# A minibinder on the histidine and methionine face of a bacterial cytochrome c domain protein

The surface covered by this binder is a patchwork of aromatic, sulfur-containing and basic side chains. On the target, a cytochrome c domain-containing protein from Bacteria, Trp100 and His101 lie in a helix, with His98 and His102 in the adjoining loops. Met118 sits in another loop, Val106 and Met156 add greasy helical surface, and Lys80 and Arg82 bring positive charge to one edge. Cytochrome c domains typically carry a covalently bound haem.

Target sequence: MLRQIFKHISKLFSLLVLTSLLACTNQSEPALQQSVTAPNKPVNYQRWYTTQQVEQGQALYTQYCQACHLANAKGTQSWKKRLEDGSFPPPPLNGTAHAWHHSLEVLMRVIHQGGIPMGGRMPAFGETLSDDEKRAVIAYFQSFWPDEIYQKWAQMNAR

Starting binder sequence: GDDIEEIFKLLDDPDARIAFLYFRDHSKEFDDFFRRLKKLIKKNKGKKSPSDVFWELYEKFFR

Modelled complex:
């Protein structure tokens, strides 16, 4: 048992050392591909939400969402690991997890129905929050999304 | 059964399940995506989880 652990540690250490020199790039992307794929015609989507929606959303997020998704929409640190009851903990909504893979329509639906039908533990808010209030909450957590993430999301969402 | 239901059960990430069903219901590209997903899940058995394979392929369809 201990010898097997050392073999795995040695493998991981060797792999880590090999990739760390490439600009702290354990998951190094080929710099050559980035330089070859220069953007020809970037689409620049404006943020759909207003400052007032973000402010309203912050208040609603604090009241209904923050206990689970935490401050600044950062979510549970180990959000990919099931809890002891078999459910997944609340993920980040700040653009570092999968929220940006969902259209506005889908984000609205998840807040309305909750996550339980899909194996999560998020409660339904359909009888608690109006559609405008759901949009405000989404505006708030999208305000944390880096521009690159927002642009990818907006392009998918516009389809 | 349907292969769709089998793959859905393999996607243990709730976000992956949500995206999978939405893509199935709203995209003409789903049949091509699903065929590739099945092949990649089999190819990566024991190497990557089905949900990780799903996300890698899914992002290619939204680039």
């Amino acid at each position: 048992m201990l010898r097997q652990i050392f073999k795995h540690i040695s493998k991981l250490f060797s792999l880590l050392v090999l990739t760390s020199l490439l600009a702290c790039t354990n998951q190094s992307e080929p710099a050559l591909q980035q330089s070859v794929t220069a953007p020809n015609k970037p689409v620049n989507y404006q943020r759909w939400y207003t400052t007032q929606q973000v402010e309203q959303g912050q208040a609603l997020y604090t009241q209904y969402c923050q206990a689970c998704h935490l401050a600044n929409a950062k979510g549970t640190q180990s959000w990919k690991k099931r809890l002891e009851d078999g459910s997944f903990p609340p993920p980040p909504l700040n653009g570092t997890a999968h929220a940006w893979h969902h259209s506005l329509e889908v984000l609205m639906r998840v807040i309305h129905q909750g996550g339980i039908p899909m194996g999560g533990r998020m409660p339904a808010f359909g009888e608690t929050l109006s559609d405008d209030e759901k949009r405000a909450v989404i505006a708030y957590f999208q305000s944390f999304w880096p521009d690159e993430i927002y642009q990818k999301w907006a392009q998918m969402n516009a389809r | 059964g349907d292969d769709i239901e089998e793959i859905f059960k393999l996607l243990d990430d709730p976000d992956a399940r949500i995206a999978f069903l939405y893509f199935r219901d709203h995209s003409k590209e789903f049949d091509d995506f699903f065929r590739r997903l099945k092949k990649l899940i089999k190819k990566n058995k024991g190497k990557k989880s089905p949900s990780d394979v799903f996300w890698e392929l899914y992002e290619k369809f939204f680039r």

The binder is a 63-residue helical minibinder. Its helix 2 runs along the target's Met118, His102 and Val106, with binder Ile18 touching Met118, His102 and Val110. Its helix 4 covers His98, Trp100 and His101 through binder Trp55, Tyr58 and Glu59. Binder Phe8, in helix 1, also meets Met118.

The structures here are modelled, and every verdict on binding is likewise a computed prediction based on the modelled interface, not a measurement.

## Asp25Lys

Binder Asp25 sits in helix 2 and has no steady contact with the target. The mutation reverses its charge.

Asp25Lys is predicted to leave the binder about as potent against the target as the running best, so the starting design stays in place. Lys25 finds no steady target contact either, which probably explains why even a full charge reversal matters so little.

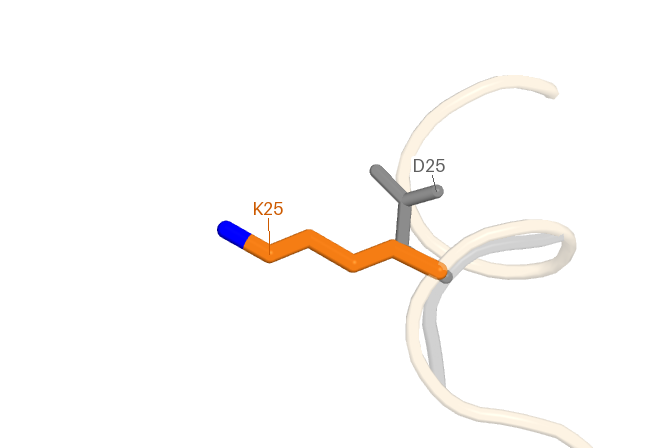
Close-up of Asp25Lys, with the old side chain in gray and the new one in orange; no target residue, which would be blue, is close enough to be drawn. Dashes in these pictures mark polar contacts in a single prediction; the text counts only contacts that most of the models share.

## Arg63Met

Arg63 is the binder's last residue, in a loop after helix 4, and it makes no steady contact with the target. The mutation replaces a long, charged side chain with a flexible, uncharged one.

In the Arg63Met variant, the binder's hold on the target is predicted to be stronger, and the mutation is carried forward. Met63 now rests against target Trp100 and Met156, while the Tyr58 side chain hydrogen-bonds to the backbone of His101. The likely gain is hydrophobic contact where the arginine offered none.

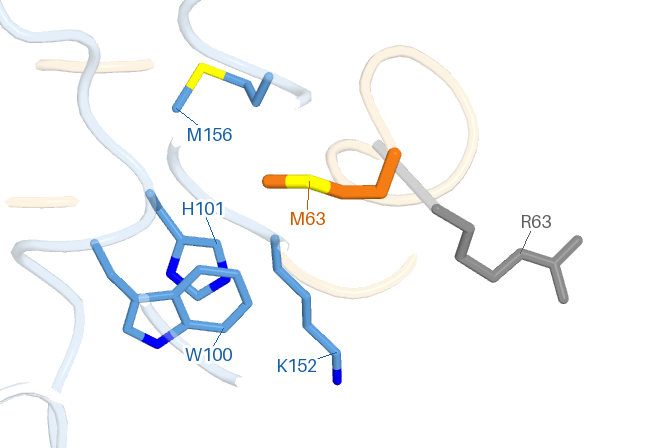
Close-up of Arg63Met with target residues Trp100, His101, Lys152 and Met156.

## Glu59Leu

Binder Glu59, in helix 4, lies against target His101 and hydrogen-bonds to it. Leucine is similar in size but has no charge and no hydrogen-bonding group in its side chain.

Now, when it comes to Glu59Leu, predicted binding to the target gets much worse, and Glu59 is kept. Leu59 touches both Trp100 and His101, but the hydrogen bond is gone, and so are the contacts of Phe8 with Met118 and of Asp15 with His102. Greasy contact probably does not repay the lost polar partner for His101.

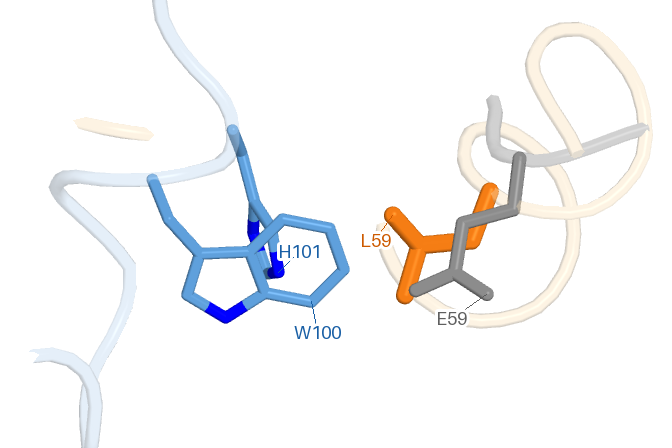
Close-up of Glu59Leu with target residues Trp100 and His101.

## Trp55Phe

Binder Trp55, in helix 4, stacks its bulk against target His98 and His101 and hydrogen-bonds to His98. Phenylalanine keeps an aromatic ring but is smaller and cannot make that bond.

Should the binder carry Trp55Phe, its affinity for the target is predicted to rise, and Phe55 joins the running best. Phe55 still covers both histidines. Elsewhere, Asp12 gains contact with Arg82, while Tyr22 loses a hydrogen bond to Glu105. The retained aromatic contact shows why the change is tolerated, but the contacts do not fully explain an improvement.

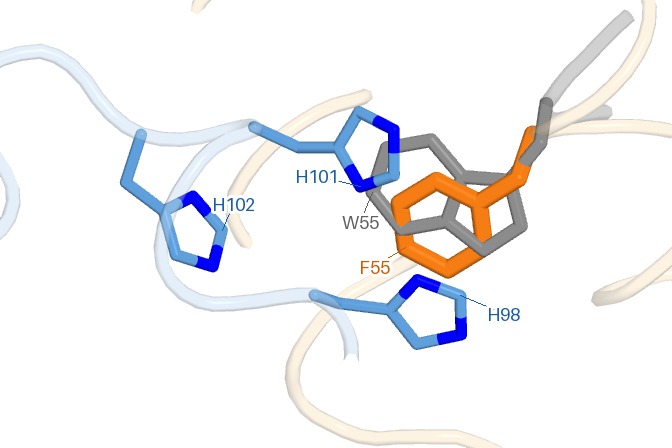
Close-up of Trp55Phe with target residues His98, His101 and His102.

## Ala19Val

Binder Ala19 is in helix 2, with only a light brush against target His102. Valine adds bulk on this close-fitting side of the helix.

With Ala19Val, binding is predicted to come out far weaker than for the running best, so Ala19 remains. Val19 reaches both His101 and His102, yet Phe62 loses its contact with Met156. The added bulk may push the helices away from their preferred fit.

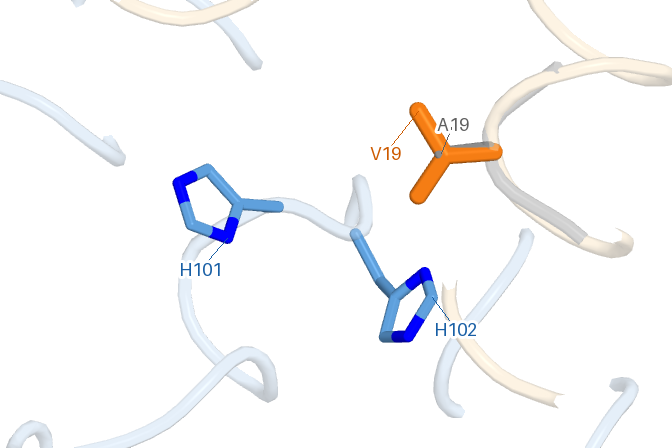
Close-up of Ala19Val with target residues His101 and His102.

## Glu59Leu, now with Phe55

The same mutation is tried on the running best with Met63 and Phe55. Glu59 here touches Trp100 as well as His101, and keeps its hydrogen bond to His101.

Glu59Leu is predicted to render the binder much less potent at binding the target than the running best, and Glu59 stays. The model no longer settles on a reliable placement, so no new contacts can be read. Loss of the polar link to His101 remains a plausible cause.

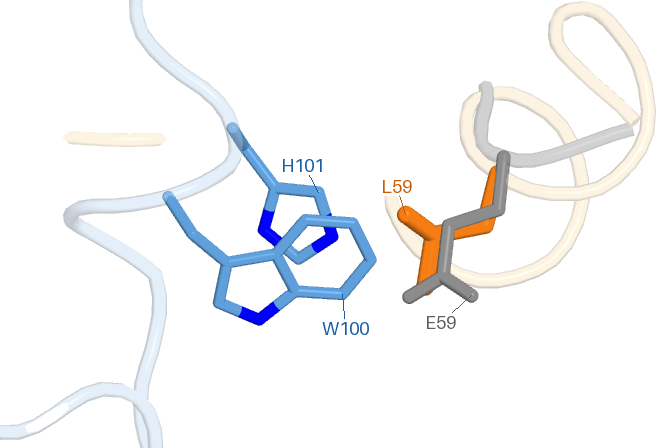
Close-up of Glu59Leu, the variant laid onto the earlier design's pose, with target residues Trp100 and His101.

## Ile18Pro

Binder Ile18 lies within helix 2 and fills the space beside target His102, Val110 and Met118. Proline is smaller and constrains the backbone.

In the Ile18Pro variant, the binder's hold on the target is predicted to be far weaker, and Ile18 is retained. There is no dependable docked arrangement from which to read contacts. Proline probably disturbs the helix that presents this face, besides removing the isoleucine's greasy surface.

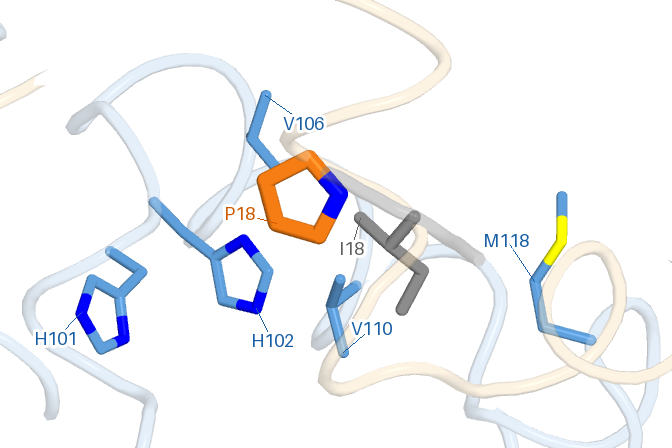
Close-up of Ile18Pro, the variant laid onto the earlier design's pose, with target residues His101, His102, Val106, Val110 and Met118.

## Phe55Thr

Phe55, carried forward in helix 4, covers target His98 and His101. Threonine is much smaller, partly polar and lacks a ring.

Now, when it comes to Phe55Thr, predicted binding to the target gets much worse; Phe55 is kept. The modelled placement is too uncertain to assign contacts to Thr55. The probable problem is the loss of broad aromatic surface facing the two histidines.

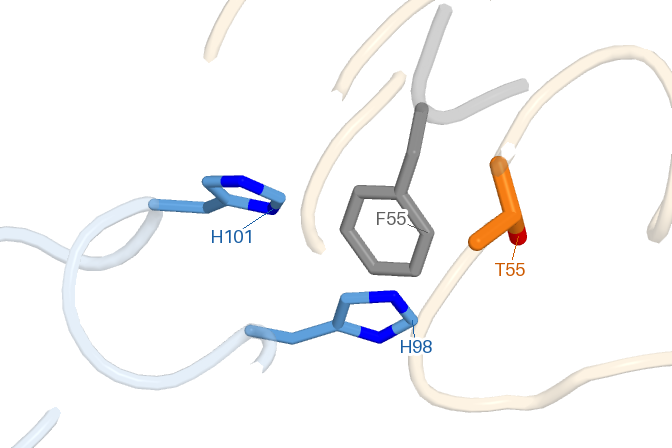
Close-up of Phe55Thr with target residues His98 and His101.

## Ala19Gly

Ala19 again starts with its slight contact to target His102. This mutation removes the methyl group altogether.

Should the binder carry Ala19Gly, its affinity for the target is predicted to fall, and alanine remains. Gly19 keeps the faint contact with His102. Tyr22 gains a hydrogen bond to Glu105, but Asp12 loses Arg82 and Pro14 loses Gly120. Glycine's extra flexibility may make helix 2 less well ordered.

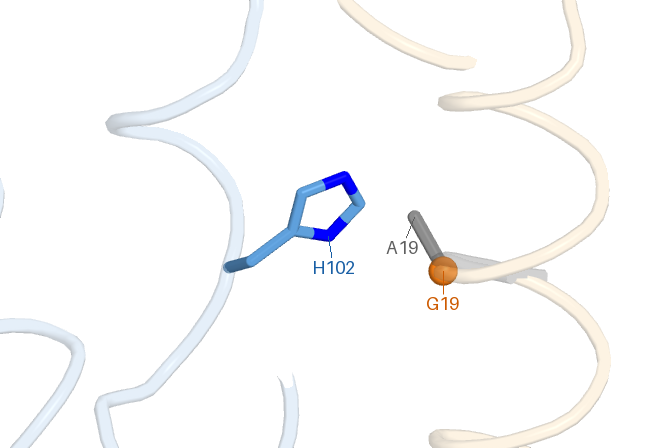
Close-up of Ala19Gly with target residue His102.

## Asp13Glu

Binder Asp13, in the loop before helix 2, comes only lightly near target Trp79, Phe88 and His98. Glutamate keeps the negative charge on a longer side chain.

With Asp13Glu, binding is predicted to come out stronger than for the running best, and Glu13 is carried forward. It forms a salt bridge with Lys80 and rests against Phe88; Tyr22 also hydrogen-bonds to Glu105. The extra reach probably lets the negative charge meet the lysine.

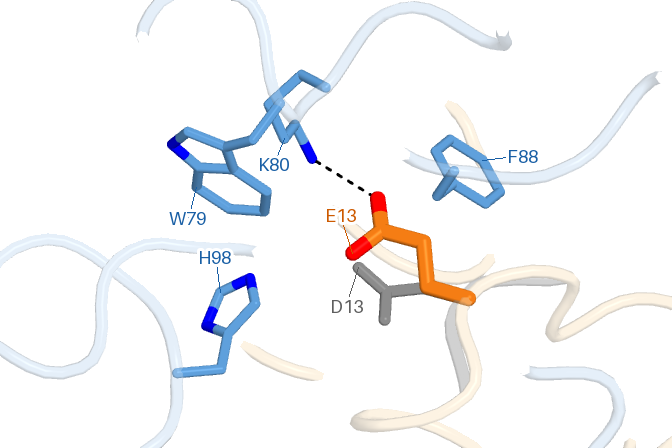
Close-up of Asp13Glu with target residues Trp79, Lys80, Phe88 and His98.

## Arg17Phe + Tyr22Trp

Both residues are in binder helix 2. Arg17 lies along target Met118, while Tyr22 touches Val106 and hydrogen-bonds to Glu105. The mutations replace a charged side chain with an aromatic one and enlarge an existing aromatic.

Arg17Phe + Tyr22Trp is predicted to render the binder less potent at binding the target than the running best, so neither mutation is kept. Phe17 has no steady target contact. Trp22 reaches Ser103, Val106 and Met156 and hydrogen-bonds to Ser103, but Glu13 loses its salt bridge with Lys80 and Phe8 loses Met118. The shifted contacts fit a poorer interface, though the two mutations cannot be separated.

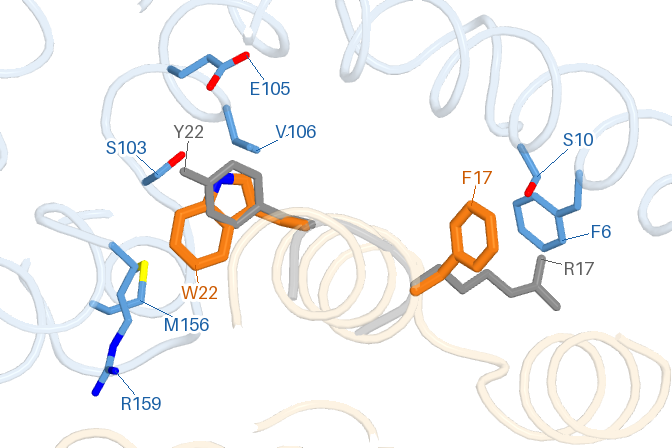
Close-up of Arg17Phe + Tyr22Trp, the old binder laid onto the new pose, with target residues Phe6, Ser10, Ser103, Glu105, Val106, Met156 and Arg159.

## Asp52Tyr

Binder Asp52, in helix 4, forms a salt bridge with target Lys80. Tyrosine brings a large ring but no negative charge.

In the Asp52Tyr variant, the binder's hold on the target is predicted to be weaker, and Asp52 stays. Tyr52 finds no steady contact, and Glu13 also loses its salt bridge with Lys80. The likely cost is the missing charge pairing at that lysine.

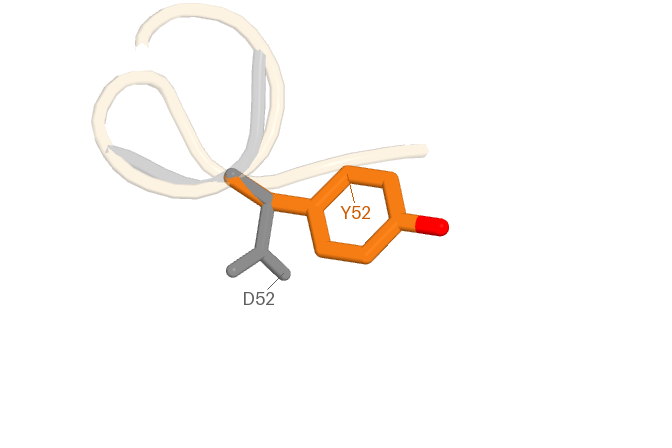
Close-up of Asp52Tyr, the old binder laid onto the new pose; no target residue is close enough to be drawn.

## Pro14Ala + Phe62Met

Binder Pro14, in helix 2, touches target Gly120. Phe62, in helix 4, lies against Met156 and Arg159. The pair trades a rigid residue for a small one, and an aromatic ring for a flexible sulfur-containing chain.

Now, when it comes to Pro14Ala + Phe62Met, predicted binding to the target gets better, and both mutations are carried forward. Ala14 comes only lightly near Phe88 and Met118; Met62 keeps Met156 but not Arg159. Glu13 moves against Trp79 and Arg17 against Phe88, while Asp12 loses its salt bridge with Arg82. These mixed changes do not explain the gain, nor show which mutation provides it.

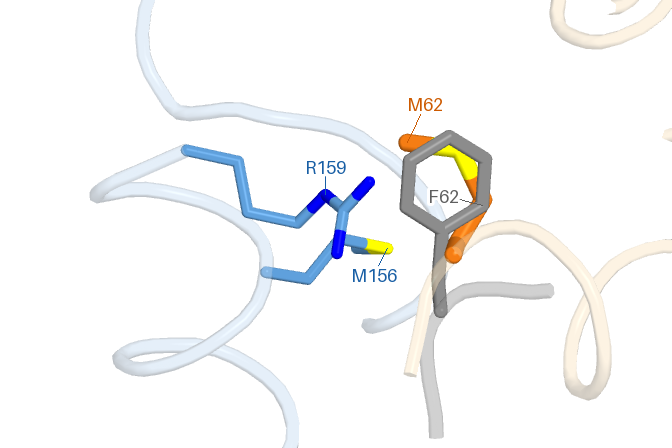
Close-up of Phe62Met, from the variant that also carries Pro14Ala, with target residues Met156 and Arg159.

## Glu13Tyr + Phe61Asn

Glu13 now lies against target Trp79. Phe61, in binder helix 4, comes only faintly near Arg159. One mutation swaps charge for an aromatic ring; the other swaps an aromatic for a small polar side chain.

Should the binder carry Glu13Tyr + Phe61Asn, its affinity for the target is predicted to fall sharply, and both original residues stay. Tyr13 touches Trp79, Phe88 and His98, while Asn61 has no steady contact. Losing the negative charge near Lys80 may hurt, but Phe61Asn could equally be responsible.

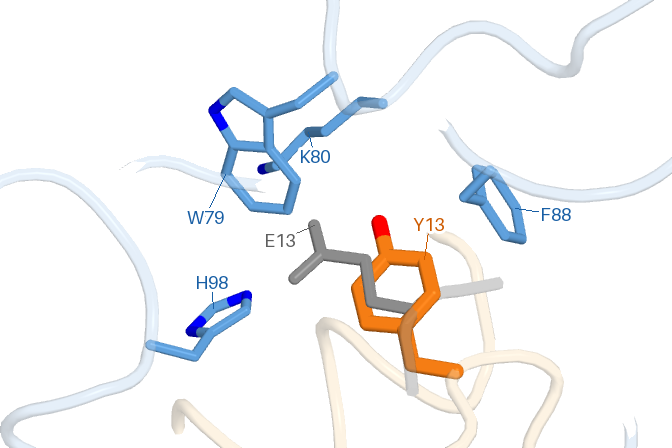
Close-up of Glu13Tyr, from the variant that also carries Phe61Asn, with target residues Trp79, Lys80, Phe88 and His98.

## Tyr22Val

In the current model, binder Tyr22 touches target Val106 without a hydrogen bond to Glu105. Valine is smaller and entirely nonpolar.

With Tyr22Val, binding is predicted to come out about equal to the running best, and Tyr22 is left in place. Val22 preserves the contact with Val106, which is probably most of what this position contributes here.

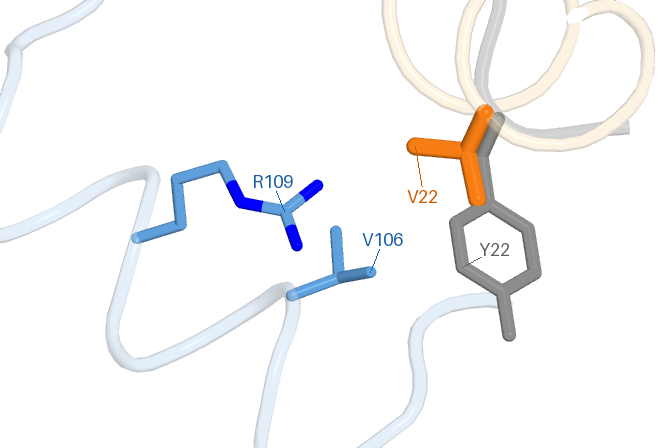
Close-up of Tyr22Val with target residues Val106 and Arg109.

## Ala19Asn

Ala19 still has only its light contact with target His102. Asparagine introduces a larger side chain capable of hydrogen bonding.

Ala19Asn is predicted to render the binder far less potent at binding the target than the running best, so alanine persists. This happens even though the Asn19 side chain hydrogen-bonds to His102 and to the backbone of His101. The new bonds may not repay the cost of fitting a bulkier, polar group here.

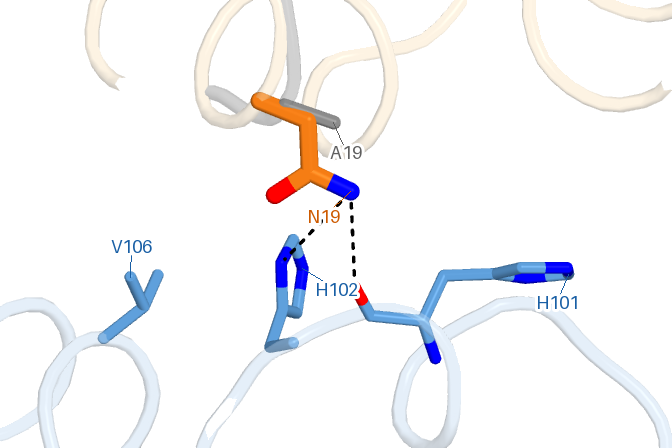
Close-up of Ala19Asn with target residues His101, His102 and Val106.

## Glu59Leu, now with Ala14 and Met62

The running best now also contains Glu13, Ala14 and Met62. Glu59 still touches target Trp100 and His101 and hydrogen-bonds to His101.

In this Glu59Leu variant, the binder's hold on the target is predicted to be weaker, and glutamate is retained. Leu59 gains Met156 alongside Trp100 and His101, but Tyr58 loses His101 and Met63 loses Trp100. Again, the missing hydrogen bond is a likely contributor.

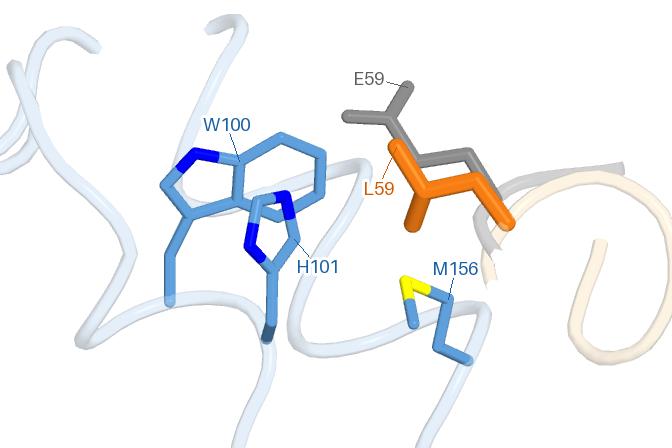
Close-up of Glu59Leu with target residues Trp100, His101 and Met156.

## Phe55Ile

Phe55 lies against target His98 and His101. Isoleucine preserves hydrophobic bulk but removes the ring.

Now, when it comes to Phe55Ile, predicted binding to the target gets worse, and Phe55 remains. Ile55 touches the same two histidines, and Asp12 even gains a salt bridge with Arg82. An aromatic surface probably suits the histidines better than a branched aliphatic one.

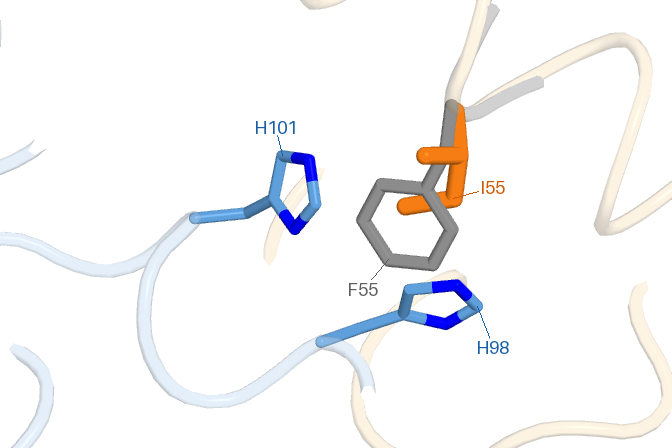
Close-up of Phe55Ile with target residues His98 and His101.

## Asp12Ala + Asp52Pro

Binder Asp12, in the loop before helix 2, comes lightly near target Phe88. Asp52, in helix 4, holds its salt bridge with Lys80. Both mutations remove negative charge, and the second introduces proline.

Should the binder carry Asp12Ala + Asp52Pro, its affinity for the target is predicted to fall sharply, so neither mutation is accepted. The model gives no trustworthy placement for reading new contacts. Loss of the charge opposite Lys80 is a reasonable suspect, but the separate effects remain unknown.

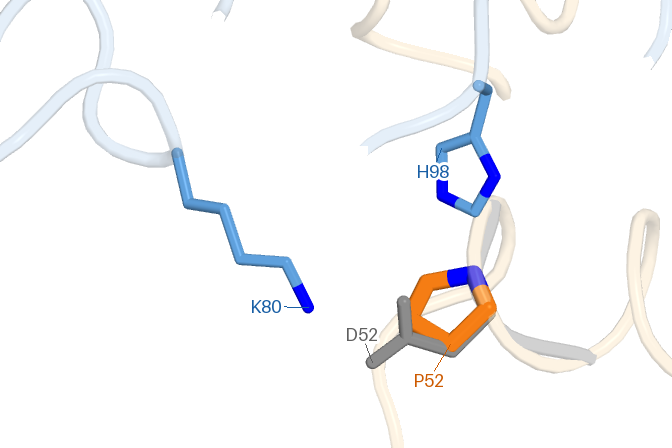
Close-up of Asp52Pro, from the variant that also carries Asp12Ala, laid onto the earlier design's pose, with target residues Lys80 and His98.

## The final design

The overall best combines Arg63Met, Trp55Phe, Asp13Glu, Pro14Ala and Phe62Met. Its binding is predicted to be far stronger than that of the starting design.

Final binder sequence: GDDIEEIFKLLDEADARIAFLYFRDHSKEFDDFFRRLKKLIKKNKGKKSPSDVFFELYEKFMM

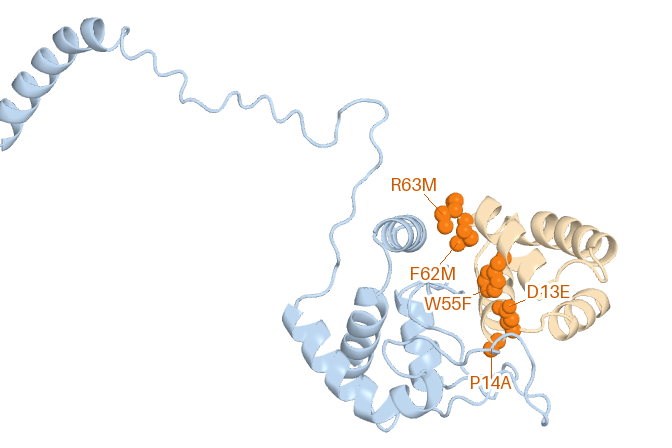
The whole final complex, with the target in pale blue, the binder in pale orange, and the side chains that differ from the start shown as orange spheres.

## What this target wants from a binder

The predictions favor an aromatic residue at binder position 55, facing target His98 and His101: phenylalanine does better than tryptophan, isoleucine or threonine. Nearby, position 59 favors glutamate, which can hydrogen-bond to His101. Leucine there is predicted to be worse on all three backgrounds, despite touching the target in two of them.

In helix 2, position 18 favors isoleucine over proline beside His102, Val110 and Met118. Position 19 favors alanine: glycine, valine and asparagine all lose ground, so even new hydrogen bonds are no guarantee. Position 22 appears to need little more than hydrophobic contact with Val106, since valine matches tyrosine.

Around Lys80, negative charge looks useful. Asp52 is best kept, and glutamate is favored over aspartate at position 13, although the final model shows Glu13 against Trp79 and not in a salt bridge. The failure of tyrosine at 13 is clouded by its companion mutation. At the far end, Met63 suits Trp100 and Met156. Met62 and Ala14 are favored only as a pair. Charge away from the interface, as at position 25, seems to matter little.